The target was an ABM domain-containing protein.

Target sequence: MYAVTVVFQIKVEAVEDFLPLMIANAEASLKDEPGCRQFDVCTDPDRPGDVFLYELYDDAAAFQAHLQTPHFKLFDAKVAGMIAQKTVRTYAKVAS

Starting nanobody, numbered sequentially along the chain: EVQLVESGGGLVQPGGSLRLSCAASGRTDNIHLMAWYRQAPGKGRELVAGIIVKDFLVYADSVKGRFTISRDNAKNTLYLQMNSLRPEDTAVYYCVAELVEPVDENGSETVQIYYWGQGTLVTVSS

Co-folded model of the target and the binder:
């Protein structure tokens, strides 16, 4: 398993527009990518612009395939204007 | 740091054409996405068109078939050819660049940083 975490800081005025797009991308990843095992979208009402993703893939190649999908590329372009900062971290080992 | 300068906006009649340019300067080697956004009066910013690395093109449904995004990598310049302009295309058009920068030596952590231009006004009116 290959884990990916994403931390977003979303512009406050864009949160309502961002969340449906993020959820749709997560759903498409689980539906259309055989190598995507888990895709959680985490929020906190006390920090509405903070969005955290926990993603599991079969391996690093499955994550690279995710980055090349049309649904990810469309999502990435659509939300660029909504994001103040995005940090991505990958983990090559997952113990469960 | 990346600086983006838009140009090419102006007043045009319905059915007309304009070509927008966005010149990028500074540390442009890590640009992952370049895109055009627009903001009409009283509305939020919306994606118009974008180029993601390796020439993957995206367009808003409202502009497909009328607008063409392109780039000149030698000049670090993004273009938007806008044809068959309509009054609803009236907006301030912004260029945006998304950079992906590694934070650690192994590349297991990256930060995506977004730079915006100042905007260029396009008015479509008779």
């Amino acid at each position: 398993m290959y884990a990916v975490t994403v931390v977003f800081q979303i512009k406050v005025e864009a949160v309502e527009d961002f969340l449906p797009l993020m959820i749709a991308n997560a759903e498409a990843s689980l539906k259309d990518e055989p190598g995507c095992r888990q895709f959680d979208v985490c929020t906190d009402p006390d920090r509405p612009g903070d969005v955290f993703l926990y993603e599991l893939y079969d391996d690093a190649a499955a994550f690279q395939a995710h980055l090349q999908t049309p649904h990810f590329k469309l999502f990435d372009a659509k939300v660029a204007g909504m994001i103040a900062q995005k940090t991505v971290r990958t983990y090559a080992k997952v113990a469960s | 740091e990346v600086q983006l300068v838009e140009s090419g906006g102006g007043l045009v009649q319905p059915g007309g054409s304009l070509r927008l340019s966005c010149a990028a300067s500074g540390r442009t080697d890590n640009i992952h996405l370049m895109a055009w956004y627009r903001q009409a009066p009283g509305k939020g910013r919306e994606l118009v068109a974008g180029i993601i690395v390796k020439d993957f093109l995206v367009y808003a449904d409202s502009v497909k078939g009328r607008f063409t995004i392109s780039r000149d990598n030698a000049k670090n310049t993004l273009y938007l050819q806008m044809n068959s302009l309509r009054p609803e295309d009236t907006a301030v058009y912004y260029c945006v660049a998304e950079l992906v920068e590694p934070v650690d030596e192994n590349g297991s952590e990256t930060v995506q940083i977004y730079y915006w231009g100042q905007g260029t006004l396009v008015t479509v009116s008779s």

All structures here were predicted, and every verdict on binding was computed from them rather than measured.

## Mutant 1

The variant with binder substitutions Glu98 to Val, Thr110 to Gly and Tyr114 to His was predicted to bind far worse than the starting design, which remained the baseline. In the original CDR3, Glu98 sat near the like-charged target Asp76, Thr110 paired backbones with target Val88, and Tyr114 lay against target Ala80 and Ile83. The mutant could not be placed reliably on the target, and no single substitution could be blamed.

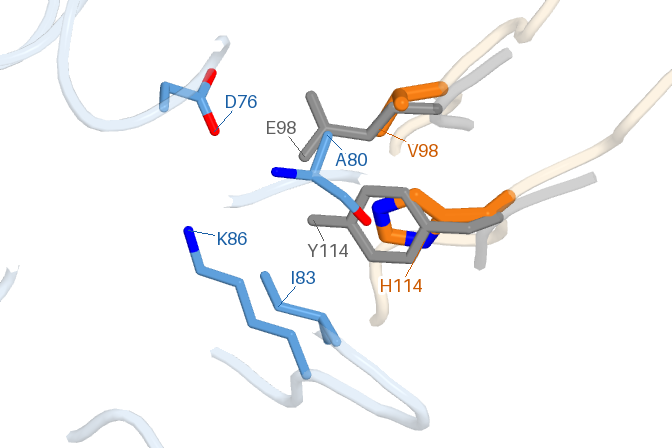
Binder Tyr114 to His and Glu98 to Val (old side chains gray, new ones orange), with target Asp76, Ala80, Ile83 and Lys86 in blue. Only one of the repeated predictions is pictured each time, with dashes for its possible hydrogen bonds; the description keeps to bonds found in a majority of the models.

## Mutant 2

In the modelling, Glu98 to His alone appeared to compromise binding. His98 only grazed target Asp76, and binder Gln112 lost a hydrogen bond to target Lys86. Removing the like-charge pairing was evidently not enough to help.

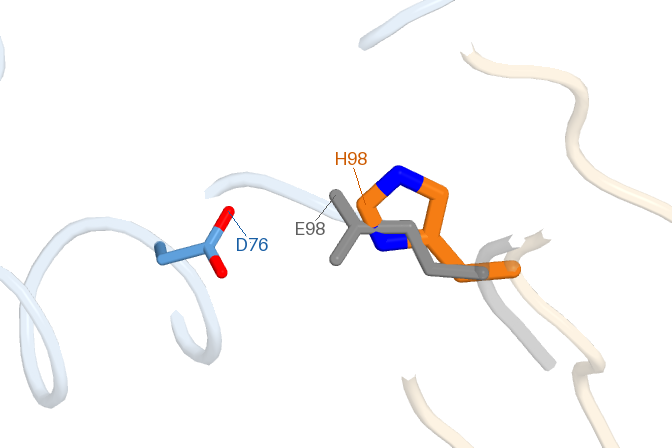
Binder Glu98 to His beside target Asp76.

## Mutant 3

With Glu98 to Lys, Val100 to Glu and Gln112 to Phe, predicted engagement of the target persisted about unchanged, so the baseline stayed. Lys98 formed a salt bridge with target Asp76 but approached the positive target Lys86, while Glu100 found no steady partner. Phe112 kept the backbone bond to Lys86 and traded the side-chain bond for packing against target Val88. Binder His32 and Ser108 each lost a hydrogen bond, so gains and losses may have cancelled.

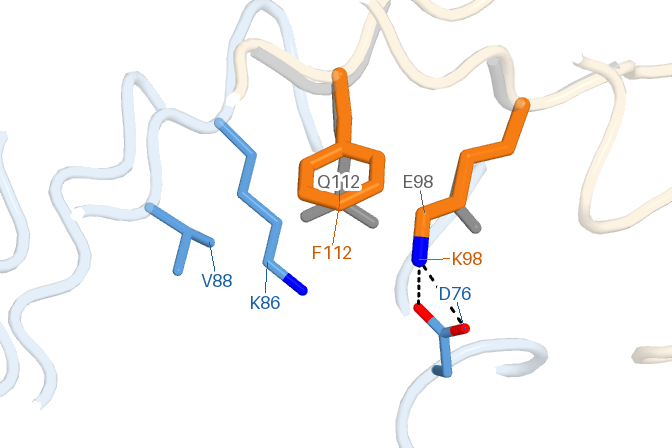
Binder Gln112 to Phe and Glu98 to Lys, with target Asp76, Lys86 and Val88.

## Mutant 4

For predicted binding, combining Phe56 to Glu, Glu109 to Asp and Val111 to His was very harmful. Phe56 in CDR2 had rested on target Pro70 and Lys73, Glu109 had formed a salt bridge with target Arg89, and Val111 had only brushed the target strand. No dependable complex emerged. Lost aromatic packing and the shorter reach of Asp were both plausible causes.

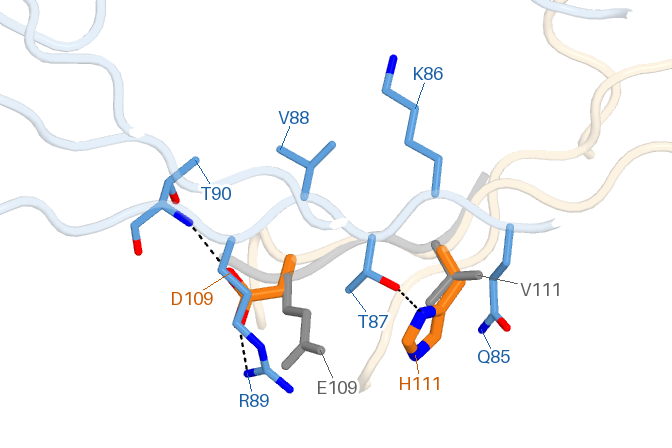
Binder Glu109 to Asp and Val111 to His along target residues Gln85 through Thr90.

## Mutant 5

The variant carrying Glu98 to Arg, Ser108 to Arg and Tyr114 to Asp looked like a worse binder than the baseline in the prediction. Arg98 gained a salt bridge and other contacts with target Asp76, and Arg108 kept the backbone pairing with target Thr90. Asp114, however, hardly reached target Ala80 and Ile83. Losing the ring over that nonpolar patch may have outweighed the gains.

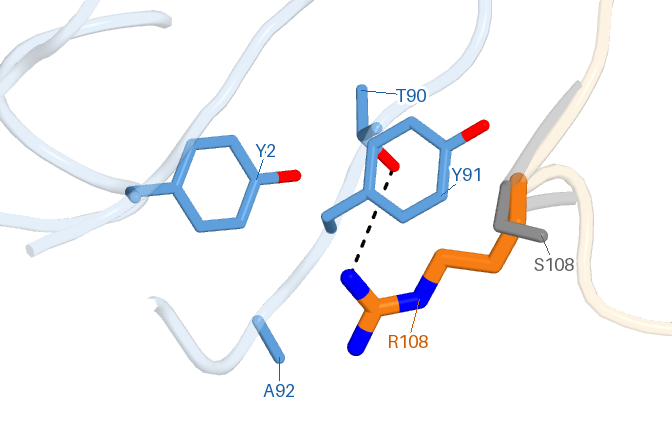
Binder Ser108 to Arg, with target Tyr2, Thr90, Tyr91 and Ala92.

## Mutant 6

The His32 to Arg variant was predicted to bind about as well as the baseline and was not kept. This CDR1 residue exchanged a hydrogen bond to target Asp76 for a salt bridge and added packing against target Phe72. The cost of desolvating and ordering a long charged side chain may have offset those contacts.

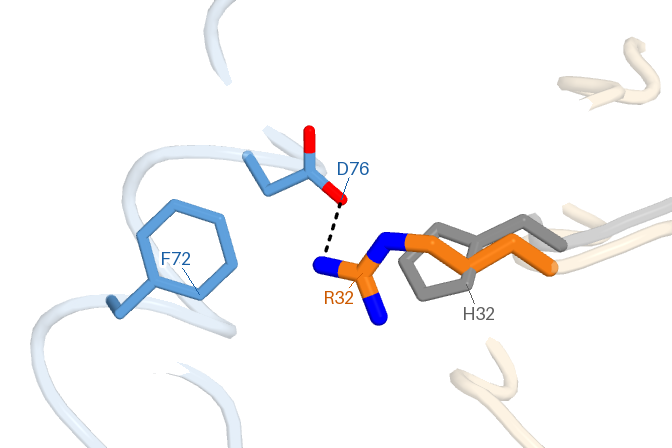
Binder His32 to Arg, with target Phe72 and Asp76.

## Mutant 7

Together, Glu98 to Lys, Thr110 to Val and Gln112 to Phe appeared to weaken computed binding. Lys98 and Phe112 behaved as in mutant 3, and binder His32 again lost its bond to target Asp76. Val110 preserved the backbone bond to target Val88, so the contacts did not explain the drop.

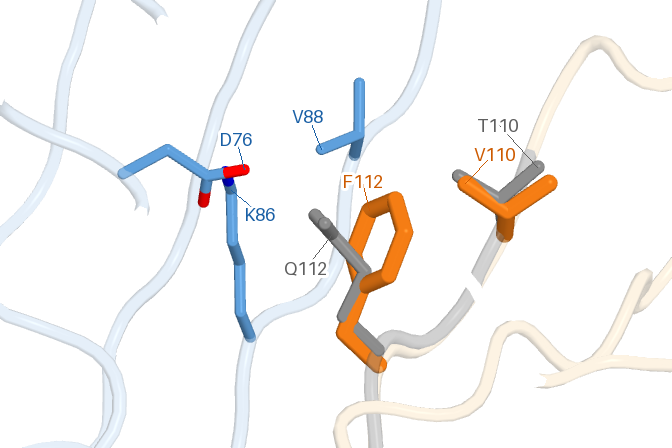
Binder Gln112 to Phe and Thr110 to Val, with target Asp76, Lys86 and Val88.

## Mutant 8

With Leu33 to Asn, Glu98 to His and Val111 to Ser, predicted engagement waned sharply. Leu33 in CDR1 had sat against target Ala77, a nonpolar contact that Asn would suit poorly, and His98 had already been unfavorable alone. The mutant's placement was too uncertain to test either explanation.

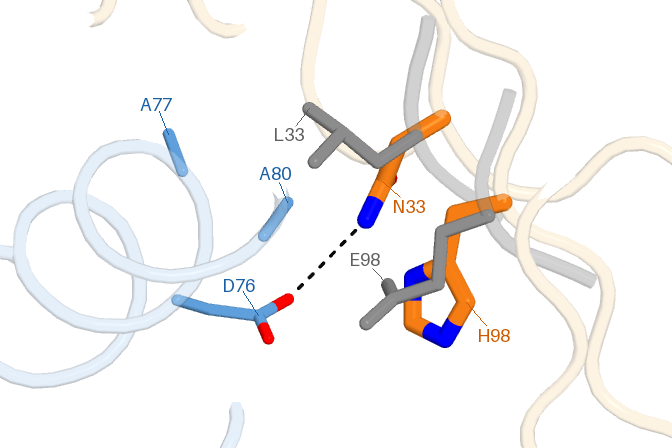
Binder Leu33 to Asn and Glu98 to His, with target Asp76, Ala77 and Ala80.

## Mutant 9

For modelled binding, the set of Glu98 to Lys, Thr110 to Ala and Gln112 to Phe was harmful. The contacts matched mutant 7, including the backbone bond to target Val88. Comparison with mutant 3 hinted that Thr110 helped in this background, but that mutant also carried Glu100.

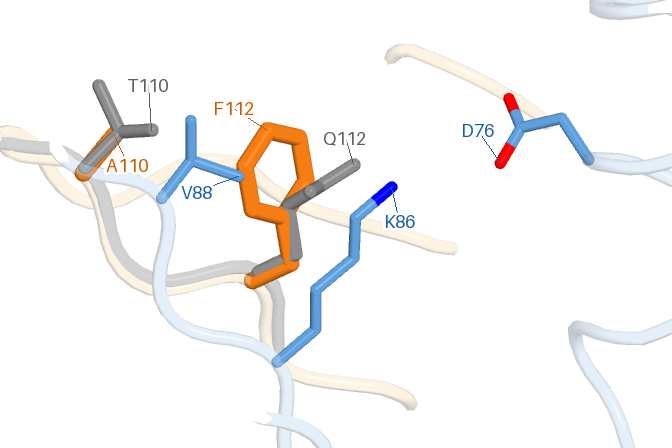
Binder Gln112 to Phe and Thr110 to Ala, with target Asp76, Lys86 and Val88.

## Mutant 10

The Tyr114 to Lys variant looked like a worse binder than the baseline when modelled. The ring that had covered target Ala80 and Ile83 was gone, and no trustworthy binding arrangement was found. As a lone substitution, this was the cleanest evidence that the patch preferred an aromatic side chain to a charged one.

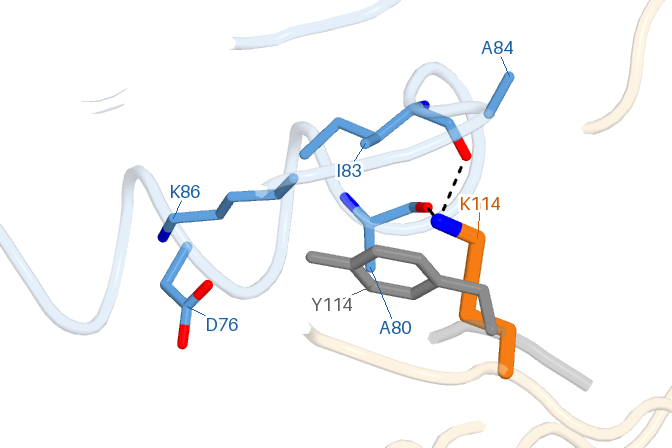
Binder Tyr114 to Lys, with target Asp76, Ala80, Ile83, Ala84 and Lys86.

## Mutant 11

The variant with Phe56 to Val, Thr110 to Ala and Gln112 to Gly was predicted to bind worse. Val56 no longer held target Pro70 and Lys73, Gly112 retained only its backbone bond to target Lys86, and binder His32 lost its bond to target Asp76. Ala110 stayed paired with target Val88, and binder Glu98 gained a salt bridge with Lys86, apparently too little to replace the lost packing.

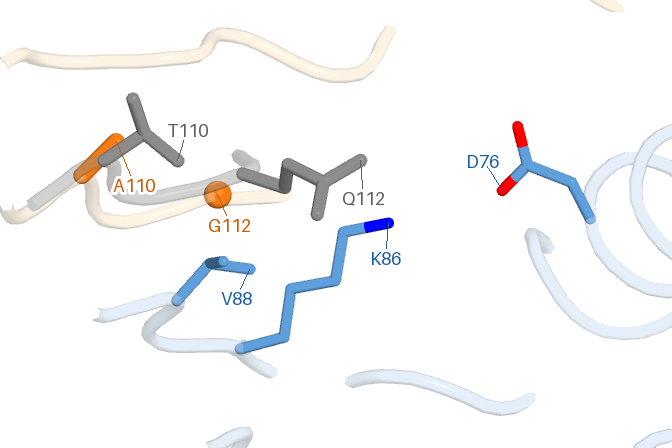
Binder Gln112 to Gly and Thr110 to Ala, with target Asp76, Lys86 and Val88.

## Mutant 12

In the prediction, Ile52 to Val appeared to boost binding greatly, and this mutant became the baseline. Both versions of the CDR2 residue leaned on target Lys73, while binder Gln112 lost a hydrogen bond to target Lys86. The contacts did not account for the gain, though a smaller side chain may have let the target helix seat more comfortably.

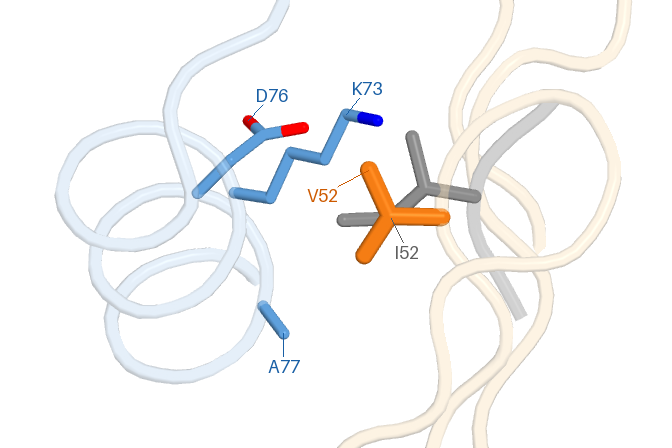
Binder Ile52 to Val, with target Lys73, Asp76 and Ala77.

## Mutant 13

On adding His32 to Thr, Gln112 to Phe and Ile113 to Phe, predicted engagement intensified, and all three were carried forward. Positions 32 and 113 had no steady target contact in either the Val52 baseline or the mutant. Phe112 kept its contacts with target Lys86 and added target Val88, a good nonpolar partner for a ring. Binder Leu33 gained packing against target Asp76, while binder Tyr37 lost packing against target Ala80 and Ser108 lost a bond to target Thr90. Phe112 was a plausible contributor, but it was never tested alone.

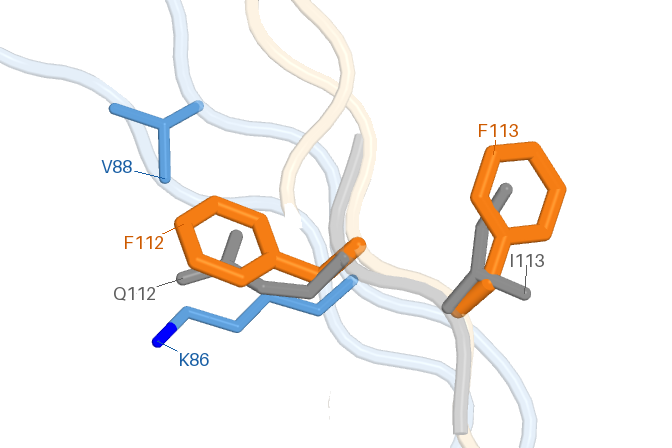
Binder Gln112 to Phe and Ile113 to Phe, with target Lys86 and Val88.

## Mutant 14

For predicted binding, Asp29 to Phe was essentially inconsequential, and it was not retained. Neither side chain at this CDR1 position made lasting contact with the target, which probably explained why so large a chemical change mattered so little.

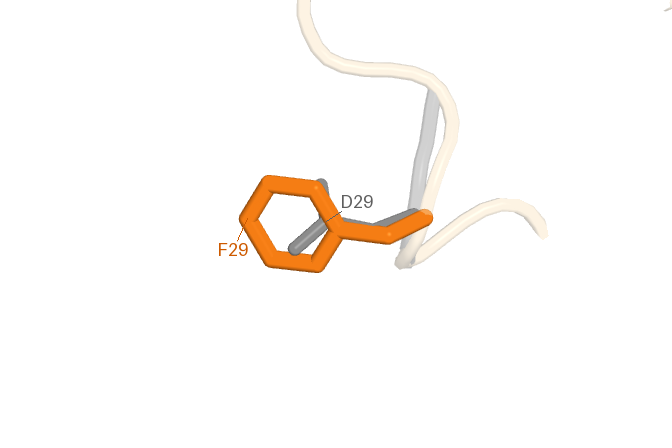
Binder Asp29 to Phe, with no target residue near enough to draw.

## Mutant 15

The variant with Val53 to Gly, Val58 to Ala and Glu98 to Lys looked like neither a better nor a worse binder in the model, and the baseline stood. Position 53 had no steady contact either way, while Ala58 gave up most of the packing Val58 had made against target Leu74 and Ala77. Lys98 again bridged to target Asp76 while sitting near target Lys86, and binder Tyr37 regained target Ala80. These effects may have balanced out.

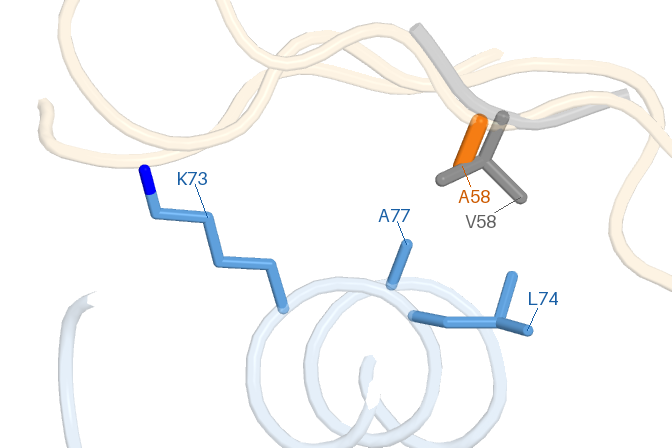
Binder Val58 to Ala, with target Lys73, Leu74 and Ala77.

## Mutant 16

The variant combining Val53 to Gly, Asp104 to Asn and Thr110 to Ala was predicted to bind better and became the baseline. Positions 53 and 104 lacked steady target contacts before and after, and Ala110 kept the backbone bond to target Val88, leaving the gain unexplained. Ala110 had also appeared in poorer mutants, so it could not be called helpful in itself.

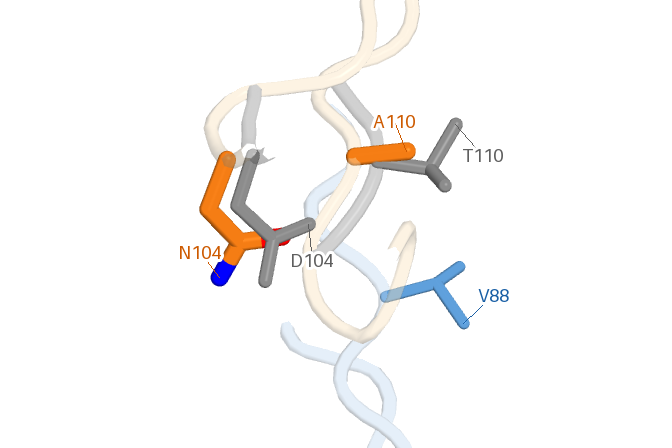
Binder Thr110 to Ala and Asp104 to Asn, with target Val88.

## Mutant 17

Val52 to Met appeared to compromise predicted binding and was dropped. Met52 touched target Asp76 as well as Lys73, but binder Leu33 lost its own contact with Asp76. Since Val outperformed both Ile and Met, the site seemed to favor a compact side chain.

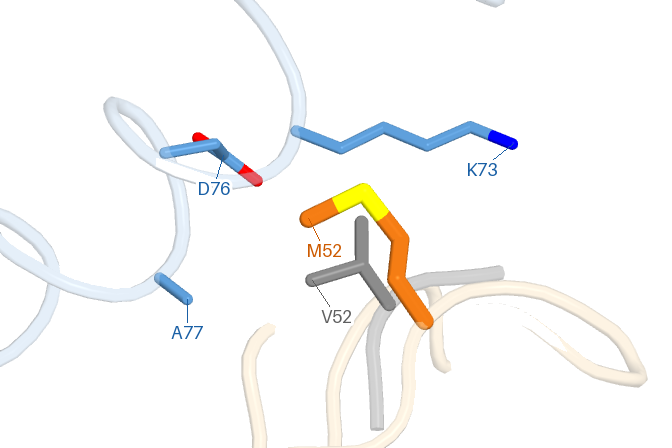
Binder Val52 to Met, with target Lys73, Asp76 and Ala77.

## What the predictions favored

The best design was mutant 16, predicted to bind far better than the start. It carried His32 to Thr, Ile52 to Val, Val53 to Gly, Asp104 to Asn, Thr110 to Ala, Gln112 to Phe and Ile113 to Phe.

Final sequence: EVQLVESGGGLVQPGGSLRLSCAASGRTDNITLMAWYRQAPGKGRELVAGIVGKDFLVYADSVKGRFTISRDNAKNTLYLQMNSLRPEDTAVYYCVAELVEPVNENGSEAVFFYYWGQGTLVTVSS

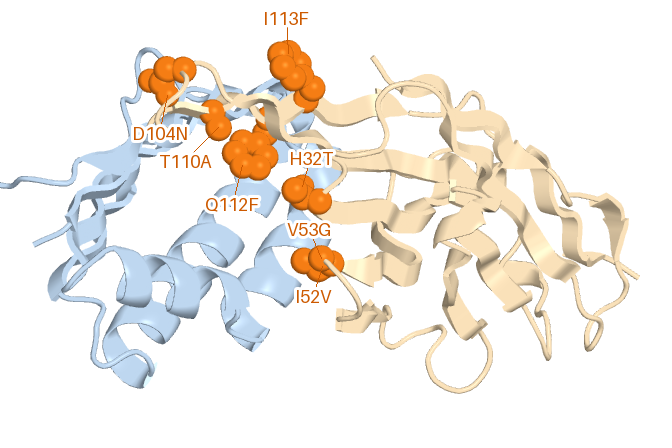
The whole final complex, with the target pale blue, the binder pale orange and side chains that differ from the start as orange spheres.

Against the target's helical stretch from Pro70 to Gly81, the predictions favored a largely nonpolar binder surface: compact Val52, aromatic Phe56, and aliphatic Leu33 and Val58. Framework residues Tyr37, Leu47 and Trp116 also met this stretch, with Tyr37 hydrogen bonding to its backbone, but none was varied.

Along the target strand, the favored designs paired the backbones of binder residues 108, 110 and 112 with target Thr90, Val88 and Lys86. Binder Glu109 supplied an acid for target Arg89, Phe112 covered target Lys86 and Val88, and Tyr114 covered target Ala80 and Ile83.

The clearest things to avoid were a charge at binder position 114, a side chain larger than Val at 52, and His at 98. Replacing Phe56 or making position 33 polar also looked risky, though only combinations tested this. Mutants that added a salt bridge to target Asp76 never improved predicted binding.